# Reading a nanobody interface on an Amygdalobacter acyltransferase

The nanobody studied here covers a loop and an adjoining helix on an acyltransferase from Amygdalobacter, a surface where acidic side chains lie beside hydrophobic ones. All structures and outcomes below are computed, and none has been checked by experiment.

The target, possibly one domain of the enzyme: MKIVPLNVADSKKPKIESLPETFQLAKGWRRSVIKLVEFGLRRYYCITISPDFNRLNSEILALDEQTKRPYVIISNHQNFWDVPLIILAVSAWIDWVCKNELFDVPLFGNFLRKWAAIPFNRHKLDLTAIKTIIKRLKDKRIVGIFPQGHRCKTKEELLVYQPQSTIVNLIRKTHARVLLIGIAGEFKFHSKLELQMLPAFDLADFYDTDQSDDEIAYDLMRKVYTLAKKDYPTYDEMKQFKERHNEHTK

The starting nanobody: EVQLVESGGGLVQPGGSLTLSCAASGFYVEVSRLAWYRQAPGKKRELVAGIPGFEKKIYMDSVKGRFTISRDNAKNSVYLQMNSLRAEDTAVYYCARIGRGGRIRDGGGASWGQGTLVTVSS

Numbering runs sequentially along each chain and follows no antibody scheme. Each candidate is compared with the parent sequence, the best design so far.

## CDR3 and the acidic loop

The binder's Gly102 and Arg103, in CDR3, only graze target Asp208. Does G102N/R103T help, hurt or make no difference?

It is predicted to help, and becomes the parent sequence. Asn102 forms a backbone-to-backbone hydrogen bond with target Thr209, Thr103 rests against Asp208, and the backbone of binder Ile104 bonds to that same aspartate. The pair probably seats CDR3 more closely along the target loop.

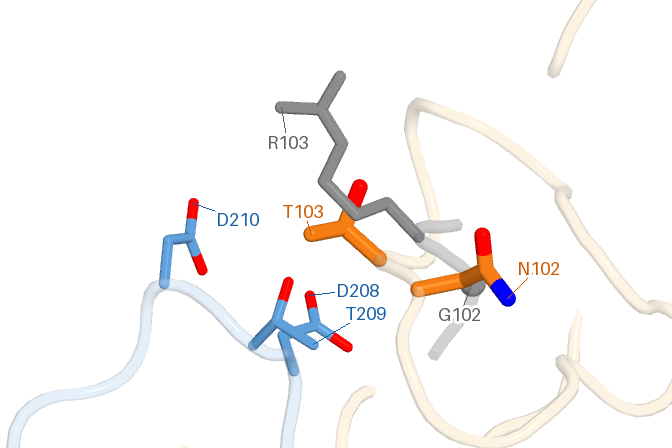
G102N/R103T beside target Asp208, Thr209 and Asp210, with old side chains in gray, new ones in orange and target residues in blue. These views use one predicted model apiece and draw its polar contacts as dashes; a bond that most other predictions lack is treated as absent in the text.

## Contacts across the three CDRs

Binder Tyr28 lies against target Arg55 and Pro199, and the Gly53 backbone bonds to target Lys223. Gly101 brushes target Ala204 and Thr209, while Thr103 meets Asp208. Is the Y28N/G53E/G101Q/T103H candidate a stronger binder?

No, it is predicted to be far weaker and is dropped. It has no reliable modelled pose, so contacts cannot show which mutation is responsible.

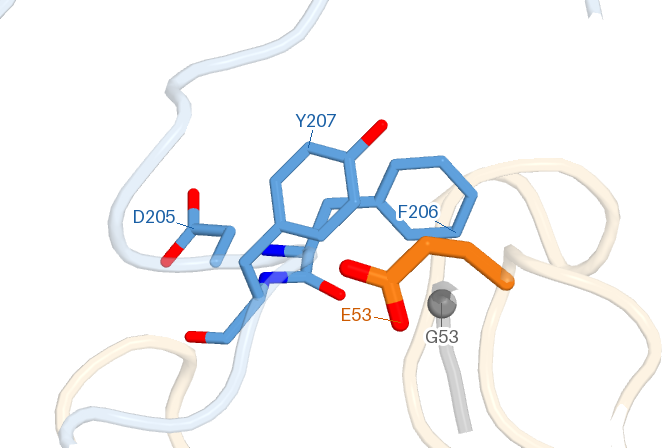
G53E laid onto the parent's pose, near target Asp205, Phe206 and Tyr207.

Binder Glu30 touches target Leu198 and Pro199, while Phe54, in CDR2, lies among target Tyr207, Gln211, Glu215, Tyr218, Asp219 and Tyr235. How does E30Y/F54K compare with the parent sequence?

It is predicted to underperform by a wide margin, and the parent stays. No dependable pose emerges. Losing the broadly packed phenyl ring is a plausible cause, although E30Y may contribute.

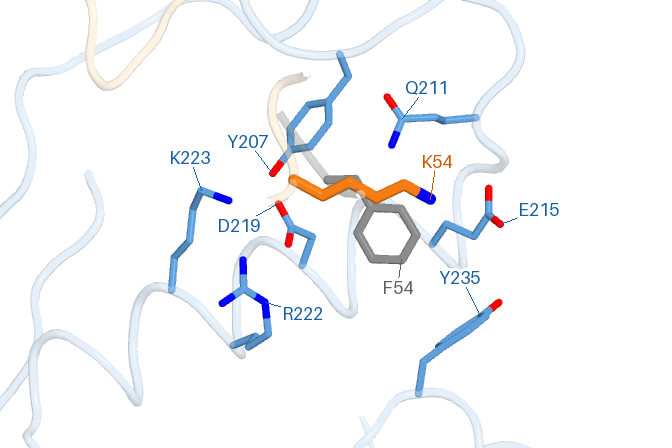
F54K with target residues including Tyr207, Gln211, Glu215 and Asp219.

In CDR1, Tyr28 contacts target Arg55 and Pro199, and Val31 sits against target Leu198, Pro199 and Phe201. With Y28D/V31L, is binding tightened or loosened?

Greatly loosened, by the look of the prediction, and the candidate is discarded. Its placement is too uncertain to read contacts from. Aspartate may lose the ring's packing, or leucine may crowd the space that valine fits.

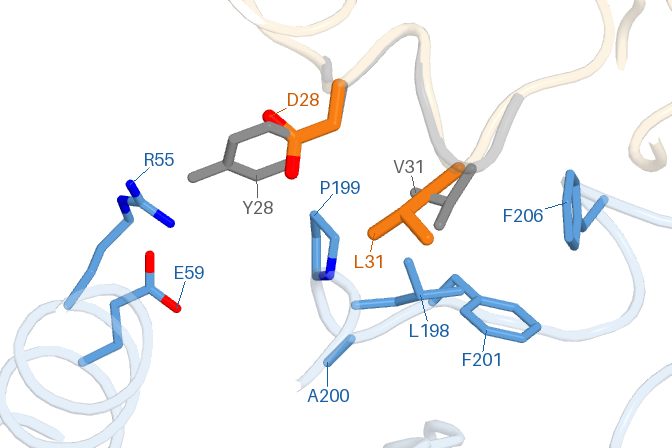
Y28D/V31L laid onto the parent's pose, near target Arg55, Leu198, Pro199 and Phe201.

Binder Arg100 forms salt bridges with target Asp202 and Asp205 and touches Ala204, while the Ile104 backbone bonds to target Asp208. Does R100S/I104Y gain or lose affinity?

It loses a great deal of predicted affinity and is not kept. Ser100 still touches Ala204 and hydrogen-bonds to Asp205, but the salt bridges are gone, and Tyr104 merely leans on Asp208. Binder Asn102 also loses its backbone bond to target Thr209. The combined loosening of CDR3 may matter more than any single lost contact.

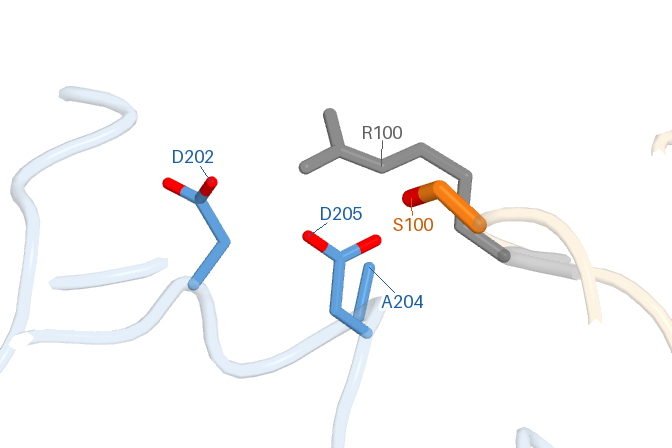
R100S beside target Asp202, Ala204 and Asp205.

## CDR2 between the target's loop and helix

Neither Pro52 in CDR2 nor Ile98 in CDR3 makes lasting contact with the target. Is P52Y/I98A helpful, harmful or neutral?

Helpful, according to the prediction, and both mutations are carried forward. Tyr52 lies against target Asp208 and Gln211, while Ala98 still makes no lasting contact. Binder Arg33 gains a backbone bond with target Asp205, Gly53 trades its bond to target Lys223 for one to Phe206, and Phe54 now reaches target Leu180. Replacing the rigid proline may let CDR2 settle into a more hydrophobic site, though I98A could share the credit.

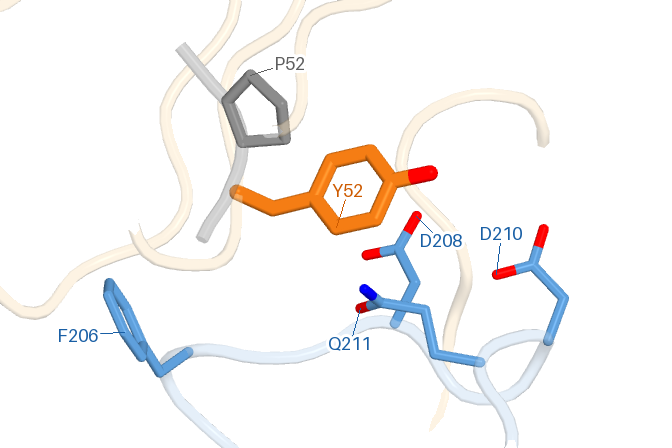
P52Y beside target Phe206, Asp208, Asp210 and Gln211.

Binder Phe54 now occupies a pocket of target Leu180, Leu198, Phe201, Phe206, Asp219, Leu220 and Lys223. Glu30 touches target Leu198, Tyr52 meets Asp208 and Gln211, and Gly101 skims Thr209. Does E30R/Y52L/F54Y/G101F make a stronger binder?

No, modelled binding is much weaker, so the parent stands. Arg30 keeps Leu198 and Phe101 reaches target Ala204, but Leu52 makes only glancing contact. Tyr54 lies against Gln211 and Asp219, away from the hydrophobic residues. The pocket may disfavor burying a hydroxyl, although the other mutations cloud that inference.

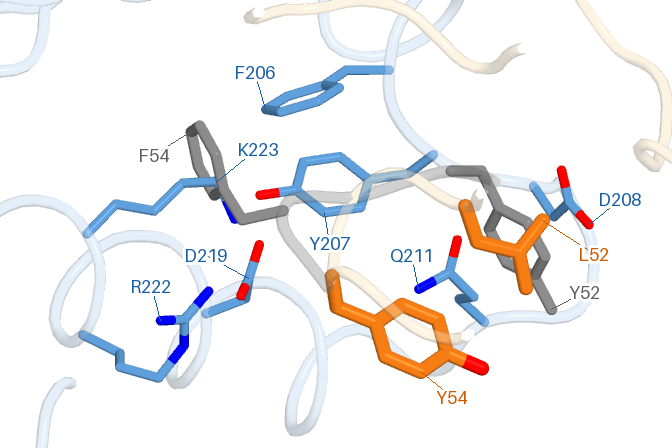
Y52L/F54Y with target residues including Phe206, Asp208, Gln211 and Asp219.

Binder Gly53 bonds to the backbone of target Phe206, next to Phe54 in its pocket. Gly101 skims target Thr209, and Thr103 touches Asp208 and Asp210. How does G53L/F54N/G101N/T103Y fare against the parent sequence?

It probably falls far short and is set aside. The nanobody adopts a different pose, with Leu53 on target Asp205, Asn54 on Phe206 and Asn101 on His175. Tyr103 bonds to target Arg172 and lies along the acidic loop. These contacts apparently cannot replace the original CDR2 fit.

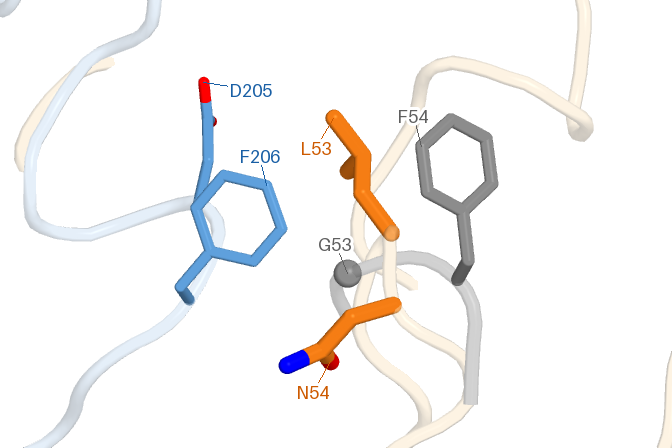
G53L/F54N near target Asp205 and Phe206, with the parent binder laid onto the new pose.

Binder Phe54 fills the hydrophobic pocket, whereas Asn102 now only brushes target Asp208 and Thr209. Does F54S/N102G tighten or loosen binding?

It loosens predicted binding, and the parent is retained. Ser54 scarcely reaches target Phe206, Asp219 and Lys223, and Gly102 holds no contact. Serine is probably too small and polar to stand in for the ring.

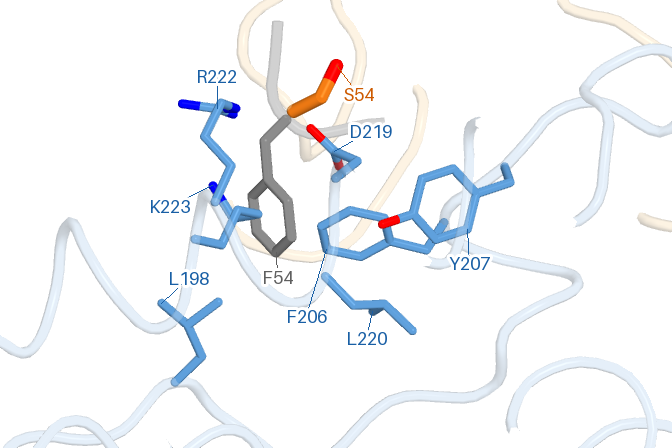
F54S with target residues including Leu198, Phe206, Leu220 and Lys223.

## Around the target's charged residues

Binder Glu55 forms a salt bridge with target Arg222, as Arg100 does with Asp202 and Asp205. Gly101 grazes target Thr209, and the Ile104 backbone bonds to Asp208. Is affinity gained or lost with E55R/R100E/G101I/I104N?

Computed affinity is lost, and the candidate is dropped. The pose shifts, leaving binder Arg55 and Ile101 with faint contacts and Asn104 with nothing stable. Glu100 ends up near the like-charged target Asp208. Both charge reversals remove salt bridges, which likely contributes.

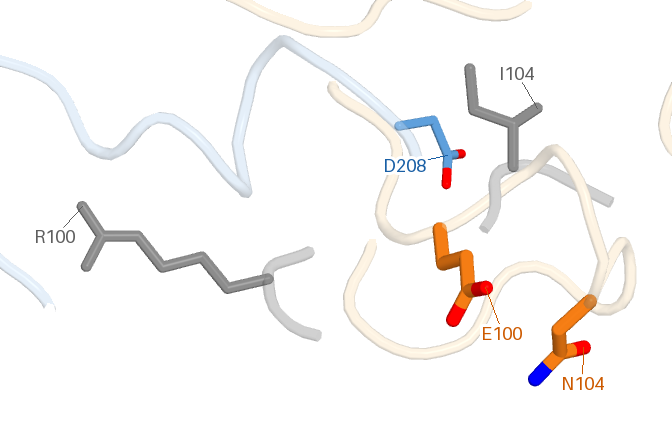
R100E/I104N near target Asp208, with the parent binder laid onto the new pose.

Binder Tyr52 rests on target Asp208 and Gln211, and Thr103 on Asp208 and Asp210. Does Y52R/T103S help, hurt or do neither?

The predicted effect is about neutral, so the parent is unchanged. Arg52 keeps both partners and adds a salt bridge to Asp208, and binder Glu30 gains one to target Lys223. Ser103 hardly reaches Asp208. Lost packing may offset the new charge pairs, or those pairs may simply be worth little.

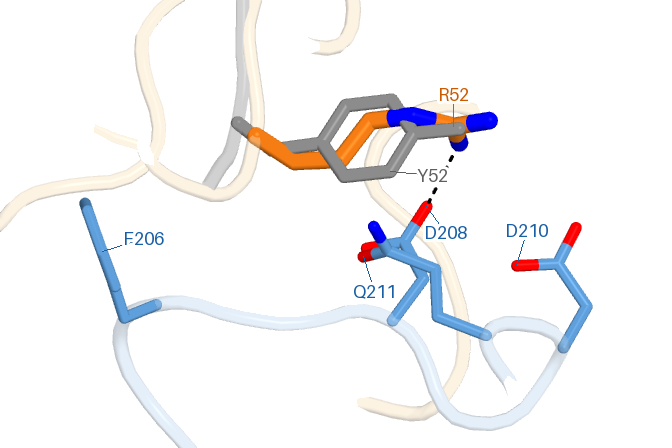
Y52R beside target Phe206, Asp208, Asp210 and Gln211.

Binder Tyr52 contacts target Asp208 and Gln211, and Gly99 has no stable partner. Arg100 pairs with target Asp202 and Asp205, while Asn102 brushes Asp208 and Thr209. Is Y52Q/G99S/R100G/N102G a stronger binder?

Yes, it is predicted to be stronger and becomes the parent sequence. Gln52 hydrogen-bonds to Gln211 and the Asp208 backbone, and Ser99 lightly touches target Ala204 and Asp205. The backbones of Gly100, Gly101 and Gly102 bond to target Asp205, Ala204 and Thr209, respectively. Glycine's flexibility may let CDR3 follow the loop closely enough to outweigh the lost salt bridges, though no mutation is tested alone.

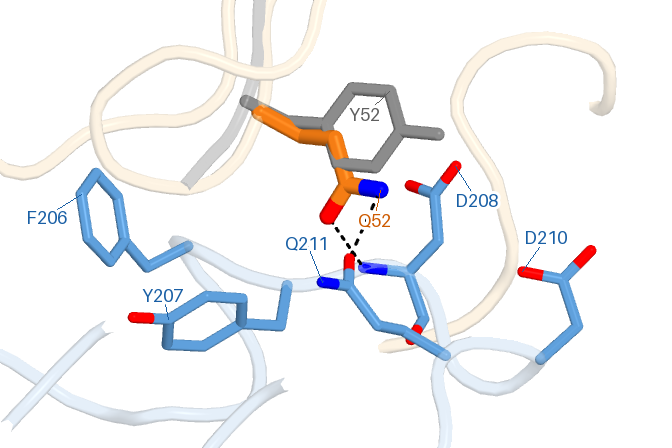
Y52Q with target residues including Phe206, Asp208 and Gln211.

Binder Phe54 nestles among target Leu180, Leu198, Phe206, Asp219, Leu220 and Lys223, while Ala98 just reaches target Asp205. How does F54A/A98L measure up to the parent sequence?

It probably underperforms and is not carried forward. Ala54 has no lasting contact, Leu98 still only grazes Asp205, and binder Gln52 loses its hold on target Asp208. Taking the ring out of the pocket is the likeliest cost.

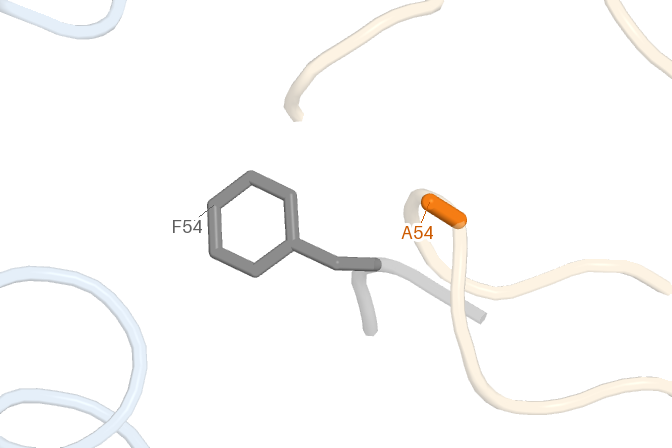
F54A, with the parent binder laid onto the new pose.

Binder Gln52 hydrogen-bonds to target Asp208 and Gln211, and the Gly100 backbone to Asp205. With Q52Y/G100K, is binding tightened or loosened?

Seemingly neither in the prediction, so the parent stays. Tyr52 replaces the hydrogen bonds with packing on the same residues. Lys100 touches target Ala204 and forms a salt bridge with Asp202, while binder Lys56 gains one with target Glu215. The two sets of contacts appear to be worth about the same.

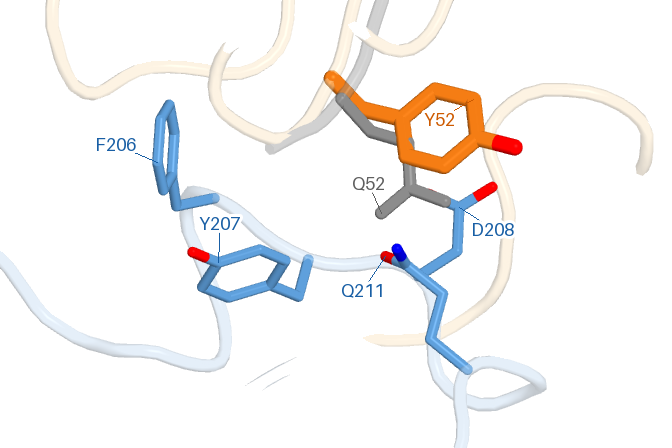
Q52Y beside target Phe206, Tyr207, Asp208 and Gln211.

## The whole interface

The best design is the Y52Q/G99S/R100G/N102G candidate, predicted to bind far better than the starting nanobody. Its net changes are P52Q/I98A/G99S/R100G/R103T, since position 102 returns to glycine.

Its sequence: EVQLVESGGGLVQPGGSLTLSCAASGFYVEVSRLAWYRQAPGKKRELVAGIQGFEKKIYMDSVKGRFTISRDNAKNSVYLQMNSLRAEDTAVYYCARASGGGTIRDGGGASWGQGTLVTVSS

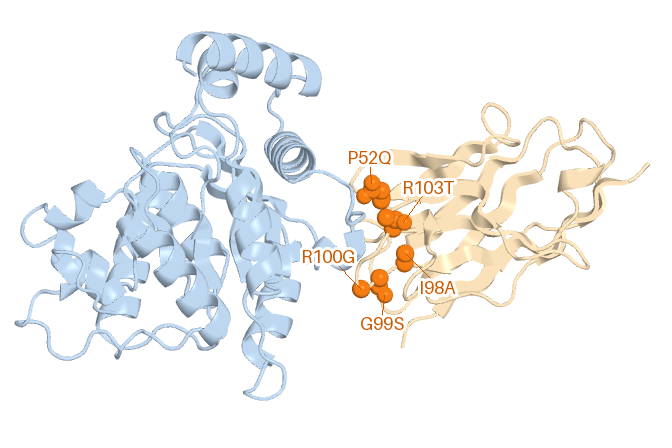
The final complex, with the target in pale blue, the binder in pale orange and side chains that differ from the start as orange spheres.

The predictions favor phenylalanine at binder position 54, seated among target Leu180, Leu198, Phe206 and Leu220, with glycine beside it at 53. Candidates with lysine, tyrosine, asparagine, serine or alanine at 54 all fare worse, though each carries other mutations. In CDR1, the predictions favor keeping Tyr28 against target Arg55 and Pro199, and Val31 against Phe201.

Along the acidic loop, they favor hydrogen bonds from a glycine-rich CDR3 backbone, with binder Thr103 and Ile104 holding target Asp208. Binder Arg33 and Arg97 form salt bridges with target Asp208 and Asp205, although neither is tested by mutation. Position 52 suits a side chain that reaches both Asp208 and Gln211, as glutamine, tyrosine and arginine do, and position 100 accommodates glycine or a positive charge.

The changes to avoid, as far as these combined mutations show, are removing the aromatic rings at binder positions 28 and 54, enlarging Gly53, and placing a negative charge against the target's aspartates.